Engineer: What surface does this nanobody cover?

Analyst: Two helical stretches and neighbouring strands of archaeal prefoldin subunit alpha, mixing nonpolar and charged side chains. All structures and binding effects here are computed, not measured.

Engineer: The target is: MEEKNQDQEKYLQLQILTQQIQYYQENIQVIEQNQIELQNLKNSLDEFKKIEKNKKILVPLGQNIFSKATLENSEDVIMGVGSSILIKKTLEEAKESIKKQEEELNVVFKQLQEEMQKTYSKFEELQKDS

The starting nanobody, our first reference, is: QVQLQESGGGLVQPGGSLRLSCAASGFVPLIYSMRWYRQAPGEEREFVAFIERWDDITNYADSVKGRFTISRDNGKNTLYLQMNSLKPEDTAVYFCVAEGRRGTESWGQGTQVTVSS

This is the structural model for those sequences.
Amino acid sequence: MEEKNQDQEKYLQLQILTQQIQYYQENIQVIEQNQIELQNLKNSLDEFKKIEKNKKILVPLGQNIFSKATLENSEDVIMGVGSSILIKKTLEEAKESIKKQEEELNVVFKQLQEEMQKTYSKFEELQKDS
Amino acid sequence: QVQLQESGGGLVQPGGSLRLSCAASGFVPLIYSMRWYRQAPGEEREFVAFIERWDDITNYADSVKGRFTISRDNGKNTLYLQMNSLKPEDTAVYFCVAEGRRGTESWGQGTQVTVSS
């Protein structure tokens, strides 16, 4: 009776730890995808900076349909910041914003890895008692 | 993923002040910007104030400029709206909204603000 209750409680604890590990793994994966997207955005801004003033470019409208345009310059961008608000930023301002986002994502990534390792260690210790 | 909880609403006399709070939980680092909206009975939702998470860029509806101040505390994952010089026209349910990089939106449940003599 008492041993059966201890086994049942141990099983529930292992289930909780498994769910926590899965939660951390899922969030780490989301963070990594956002880090990749920020890296790609930085690369795109660097390539954008190299484009000559008044260069003829093609603007995609979707499904391989394009419109012609002339790029005025490559010194600034217009960023959507939500709520249909568009903000003009220099490339330096845009890169600084990206840097702040990268720094926060890296802190959260490290915290999630640490918490997952702690949870995994608890799981292994509990499993050894069986 | 992100859950929002507003607080700080209540009944206040014209000319008074209130401070609204919006606590964010869940996966907060993916929030790109936050906003306040309000809705009076029988009216459409109205934009009030906006703040970008990273660069402190703010924007206000003309009806509240100079009276309302949006701010945030990223350490507490909390958005604030300081409302001064309140008028009966400010009576509404106030909603906190968070927007992620890909345009996903999360809305709070709202908090009632009533300005009445």

Numbering runs sequentially along each chain, not by an antibody scheme. How does binding shift with F50L plus E52R?

Analyst: Downward, in the prediction. In CDR2, Phe50 rests on target Val81, Gly82 and Ile85, while Glu52 pairs with target Lys89. The variant has no reliable pose. Arginine may repel that lysine, but the substitutions aren't separated.

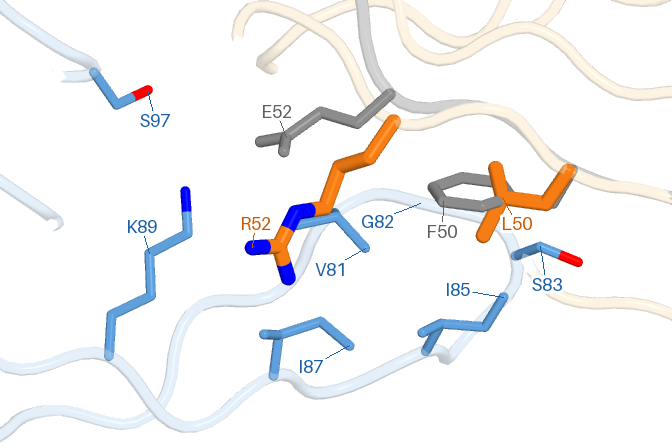
F50L and E52R overlaid on the reference pose near target Val81, Ile85 and Lys89, with old side chains gray, new ones orange and target residues blue. Here and below, any dashes link polar atoms that lie close in one sampled model; a bond that most other predictions lack is treated as absent in the text.

Engineer: What would you expect from R102G?

Analyst: Roughly unchanged binding is predicted. CDR3 loses its salt bridge to target Glu37, and glycine makes no lasting contact, so that pairing seems dispensable.

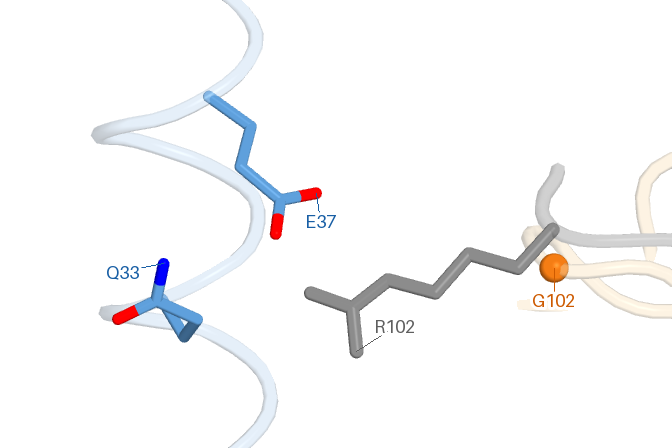
R102G near target Gln33 and Glu37.

Engineer: Verdict on D55L?

Analyst: Predicted to be detrimental. Asp55 in CDR2 pairs with target Lys89 and Lys100 and hydrogen-bonds to Ser97. Leucine can do neither, which probably explains why no convincing pose emerges.

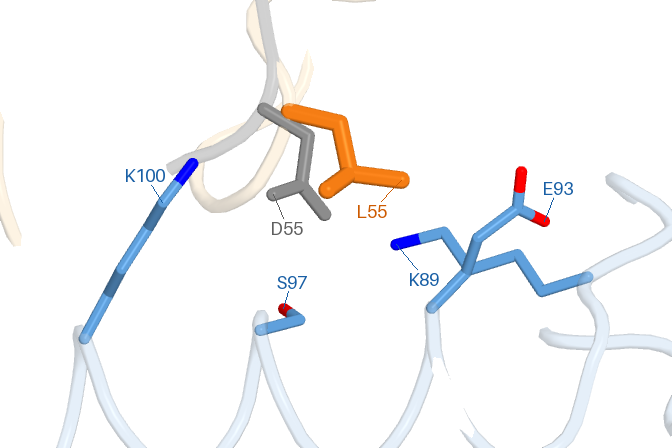
D55L overlaid on the reference pose near target Lys89, Ser97 and Lys100.

Engineer: Could Y32Q with F50V give a tighter hold?

Analyst: No, the modelled hold stays similar. CDR1 position 32 trades packing on target Val81 for a hydrogen bond to Gln101. Val50 still touches target Val81 and Ile85 but loses Gly82. Gains and losses may cancel.

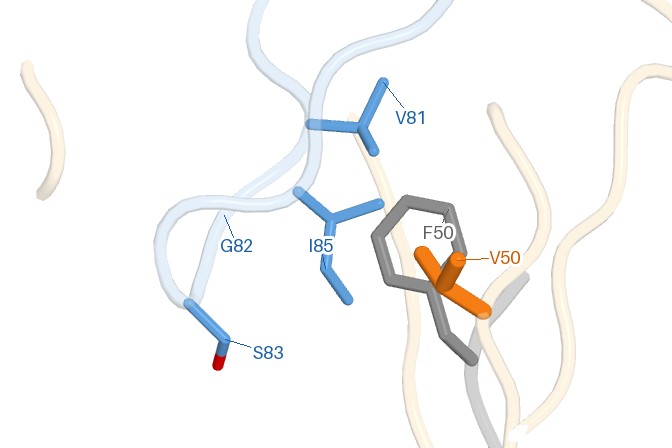
F50V near target Val81, Gly82 and Ile85.

Engineer: True or false: P29I would favour binding.

Analyst: False; it is predicted to disfavour binding. Pro29 in CDR1 nestles against the target helix at Glu104 and Val108. Isoleucine yields no dependable pose, perhaps because it is too bulky.

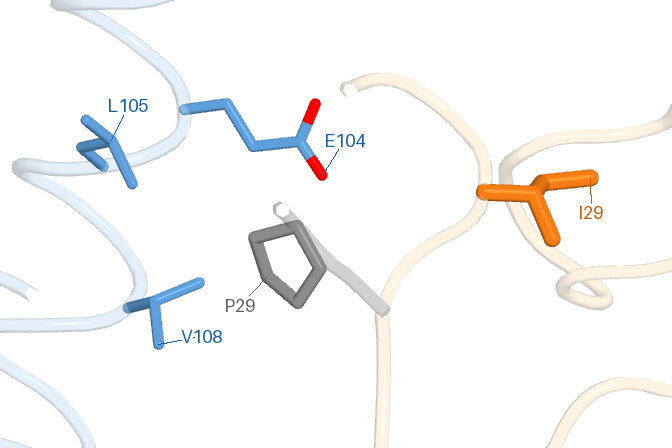
P29I overlaid on the reference pose near target Glu104, Leu105 and Val108.

Engineer: Is complex formation favoured by F27L with W54Y?

Analyst: Favoured, computationally, and this becomes the reference. Leu27 in CDR1 keeps phenylalanine's contacts with target Asn27 and Ile31 and adds Val30. Tyr54 in CDR2 retains tryptophan's packing along target Lys100, Gln101 and Glu104 and its backbone hydrogen bond to Lys100. It also reaches Ser97 and hydrogen-bonds to Glu104. Either substitution could be responsible.

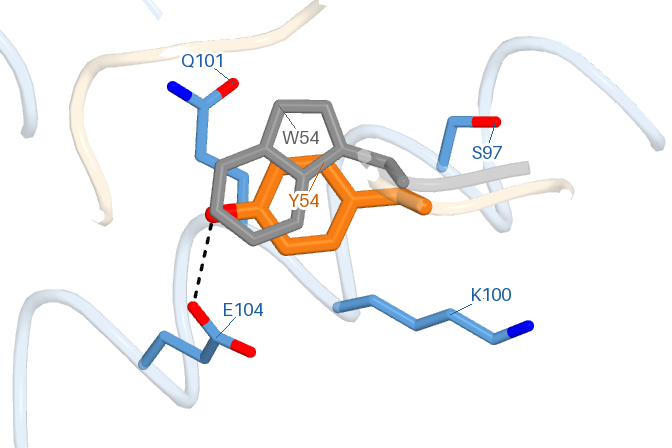
W54Y near target Ser97, Lys100, Gln101 and Glu104.

Engineer: How does binding shift with R35Y plus R101L?

Analyst: Sharply downward, as modelled. Arg35 hydrogen-bonds to the backbone of target Val81, while Arg101 in CDR3 lies against target Leu38 and bonds to Gln101. No credible pose remains, possibly because both long, flexible donors are gone.

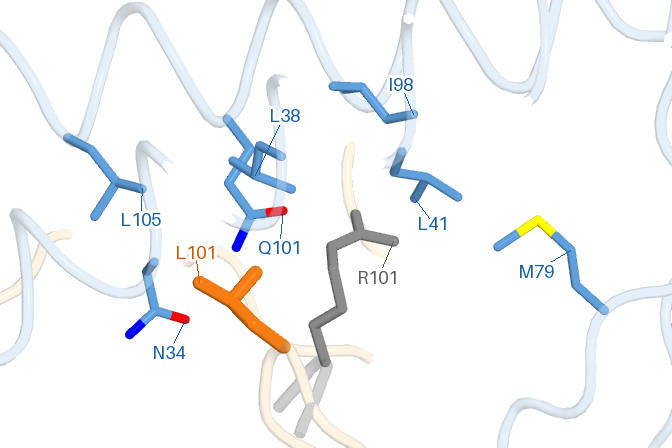
R101L overlaid on the reference pose near target Leu38 and Gln101.

Engineer: What would you expect from P29V?

Analyst: Weaker binding, likely. Pro29 now touches target Glu104, Leu105 and Val108, with a backbone hydrogen bond to Gln101. Valine leaves the pose uncertain; like isoleucine, it branches near the backbone and may fit awkwardly.

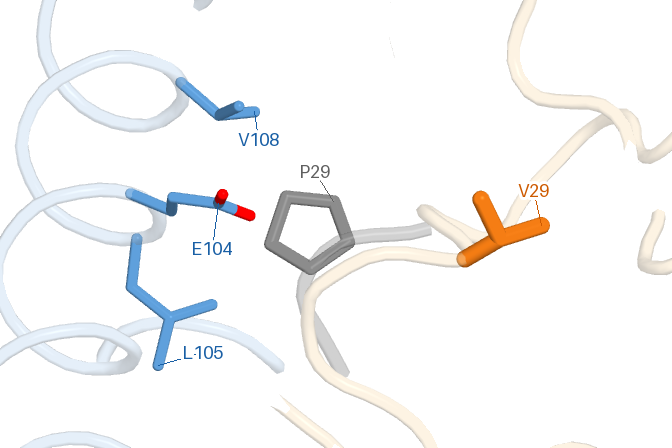
P29V overlaid on the reference pose near target Glu104, Leu105 and Val108.

Engineer: Verdict on P29K?

Analyst: Detrimental, by prediction. Lysine could in principle pair with target Glu104, yet no trustworthy pose appears. Compact shape seems to matter more here than complementary charge.

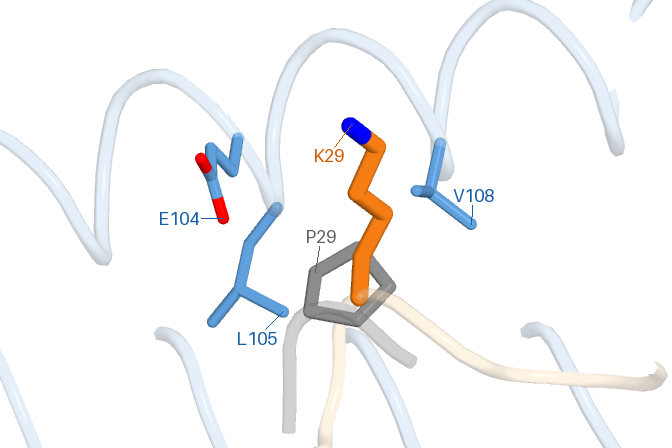
P29K near target Glu104, Leu105 and Val108.

Engineer: Could S33N with T104R tighten the hold?

Analyst: No, a far looser hold is predicted. Ser33 in CDR1 hydrogen-bonds to the backbone of target Val81, whereas Thr104 in CDR3 has no persistent contact. The variant lacks a settled pose. Asparagine may crowd the strand, though arginine could also be responsible.

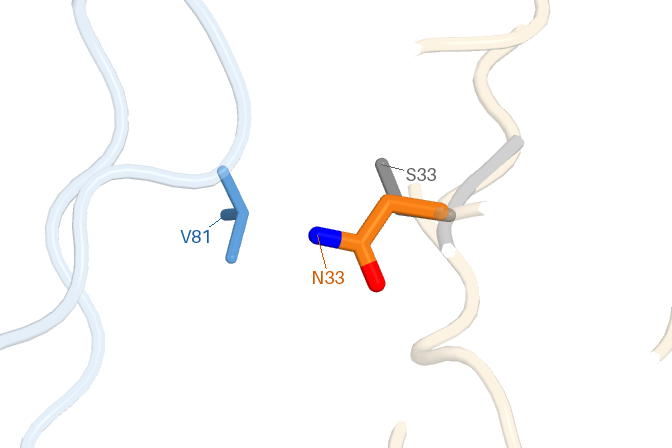
S33N overlaid on the reference pose near target Val81.

Engineer: True or false: I31L would favour binding.

Analyst: False; predicted binding falls steeply, with no reliable pose. The binder's Ile31 only grazes target Gln101, so contacts don't explain this. It may support CDR1's shape.

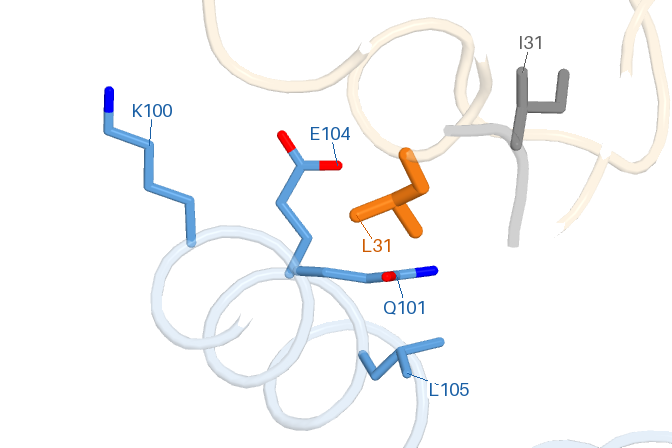
I31L overlaid on the reference pose near target Gln101 and Glu104.

Engineer: Is complex formation favoured by L27S with P29V?

Analyst: Disfavoured, in the model. Ser27 hydrogen-bonds to target Asn27 but gives up leucine's packing on Val30 and Ile31. Val29 touches the target's nonpolar helix residues but loses the backbone bond to Gln101. Valine alone already fares worse, so serine's share is unclear.

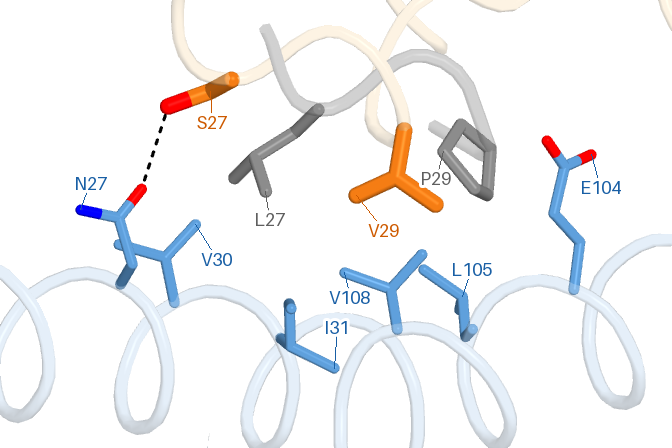
L27S and P29V near target Asn27, Val30, Ile31, Glu104 and Val108.

Engineer: How does binding shift with E52D?

Analyst: Upward, in the prediction, making this the reference. The shorter acid loses the salt bridge to target Lys89 and lies against Val81 instead. Binder Phe50 gains contact with target Gly82 and Ser83, so a closer fit to the strands may outweigh the loss.

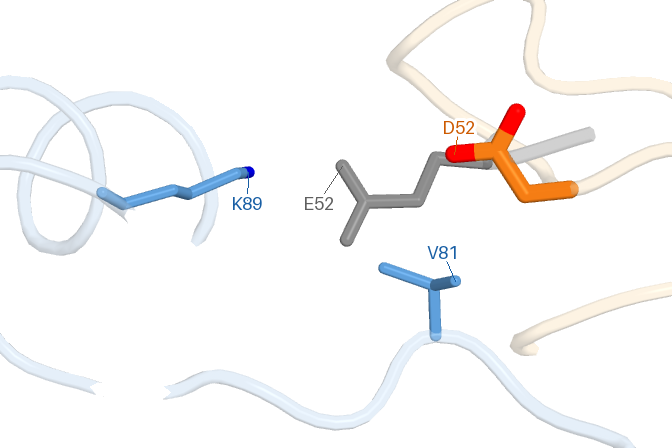
E52D near target Val81 and Lys89.

Engineer: What would you expect from Y32I?

Analyst: Stronger binding, probably, so it is carried forward. Tyr32 by now only brushes target Val81 and Gln101, whereas isoleucine sits against Val81, plausibly a better nonpolar match. Binder Arg101 gains a hydrogen bond to target Gln101 while losing bonds to Asn34 and Glu37.

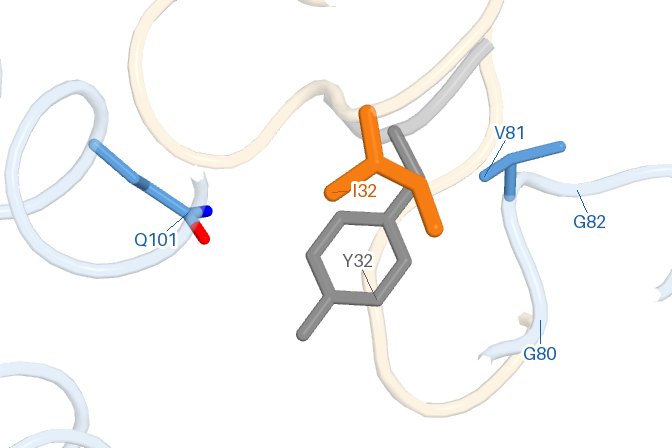
Y32I near target Val81 and Gln101.

Engineer: Verdict on L27A, D55L and I57Y together?

Analyst: Predicted to be detrimental. Ala27 loses leucine's helix contacts. Leu55 touches target Met79, Ile87, Lys89 and Ser97 but forfeits the Lys89 salt bridge. In CDR2, Tyr57 keeps target Ile87 and trades Val81 for Ile85. The added nonpolar contact apparently doesn't compensate, consistent with D55L alone.

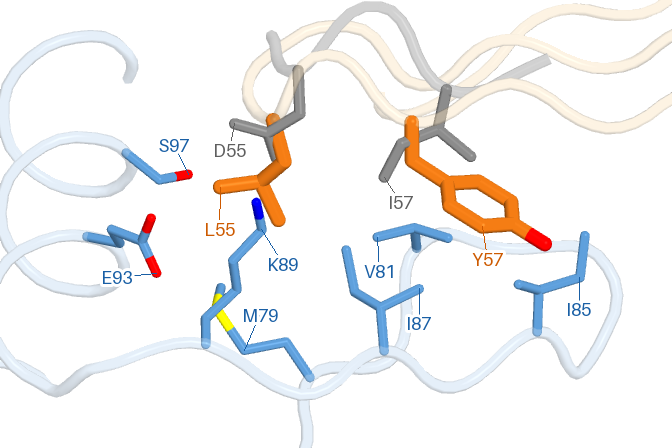
D55L and I57Y near target Met79, Ile85, Ile87 and Lys89.

Engineer: Could P29A, F50W and I57T give a tighter hold?

Analyst: Yes, a tighter modelled hold, and a new reference. The pose shifts. Ala29 keeps target Glu104 and Val108, losing Gln101 and Leu105. Trp50 keeps target Val81 and exchanges Gly82, Ser83 and Ile85 for Ile87. Thr57 swaps nonpolar packing for a hydrogen bond to target Lys89, which binder Asp52 now pairs with too. No single substitution can take the credit, but alanine's small size fits the pattern at 29.

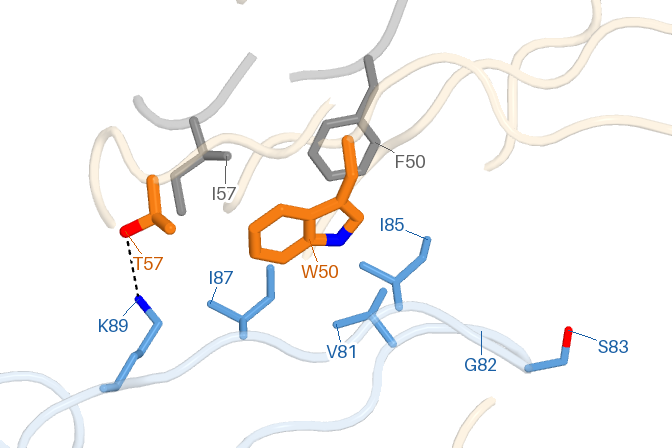
F50W and I57T near target Val81, Ile87 and Lys89.

Engineer: True or false: Y54F, R101K and E105D together would favour binding.

Analyst: False; far weaker binding is predicted, without a convincing pose. Phenylalanine lacks the hydroxyl available to target Glu104. Lysine may not reproduce Arg101's hydrogen bonds to target Asn34 and Gln101. Binder Glu105 in CDR3 hardly reaches target Gly82. The individual effects remain unresolved.

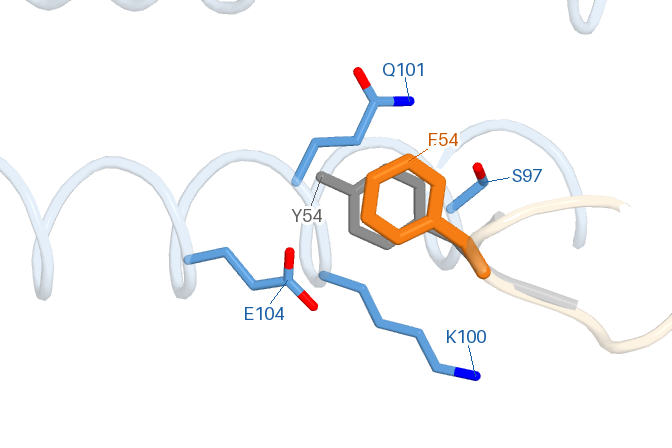
Y54F overlaid on the reference pose near target Ser97, Lys100, Gln101 and Glu104.

Engineer: Which design is best overall?

Analyst: The one carrying F27L, P29A, Y32I, F50W, E52D, W54Y and I57T. It has a confident modelled interface and is predicted to bind far better than the start: QVQLQESGGGLVQPGGSLRLSCAASGLVALIISMRWYRQAPGEEREFVAWIDRYDDTTNYADSVKGRFTISRDNGKNTLYLQMNSLKPEDTAVYFCVAEGRRGTESWGQGTQVTVSS

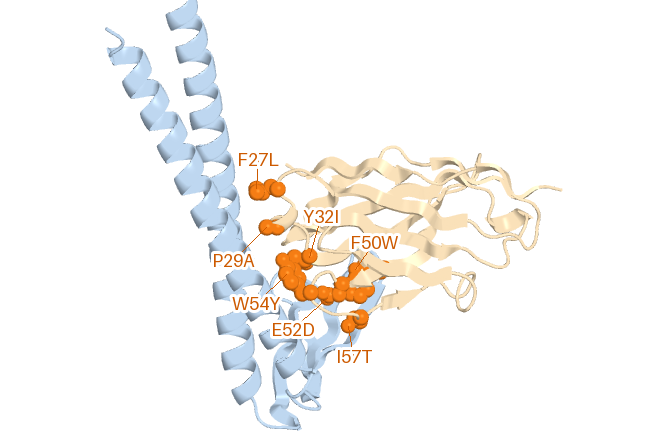
The final complex, with target pale blue, binder pale orange and side chains differing from the start as orange spheres.

Engineer: So what does this target want?

Analyst: The predictions favour acids at binder 52 and 55, preferably aspartate, and a hydrogen-bonding partner at 57, all surrounding target Lys89. The best design covers the nonpolar strand surface with Phe47 and Trp50, and isoleucine helps at 32. Along the helices, it uses Leu27, compact alanine at 29, Arg53 and Tyr54 against target Glu104, and Arg101 reaching target Asn34 and Gln101. Binder Arg102 appears optional.

The predictions argue against valine, isoleucine or lysine at 29, and leucine at 31 or 55. Shrinking Leu27 or replacing Ser33, Arg35, Tyr54 or Arg101 also looks risky, though that evidence comes only from combined substitutions.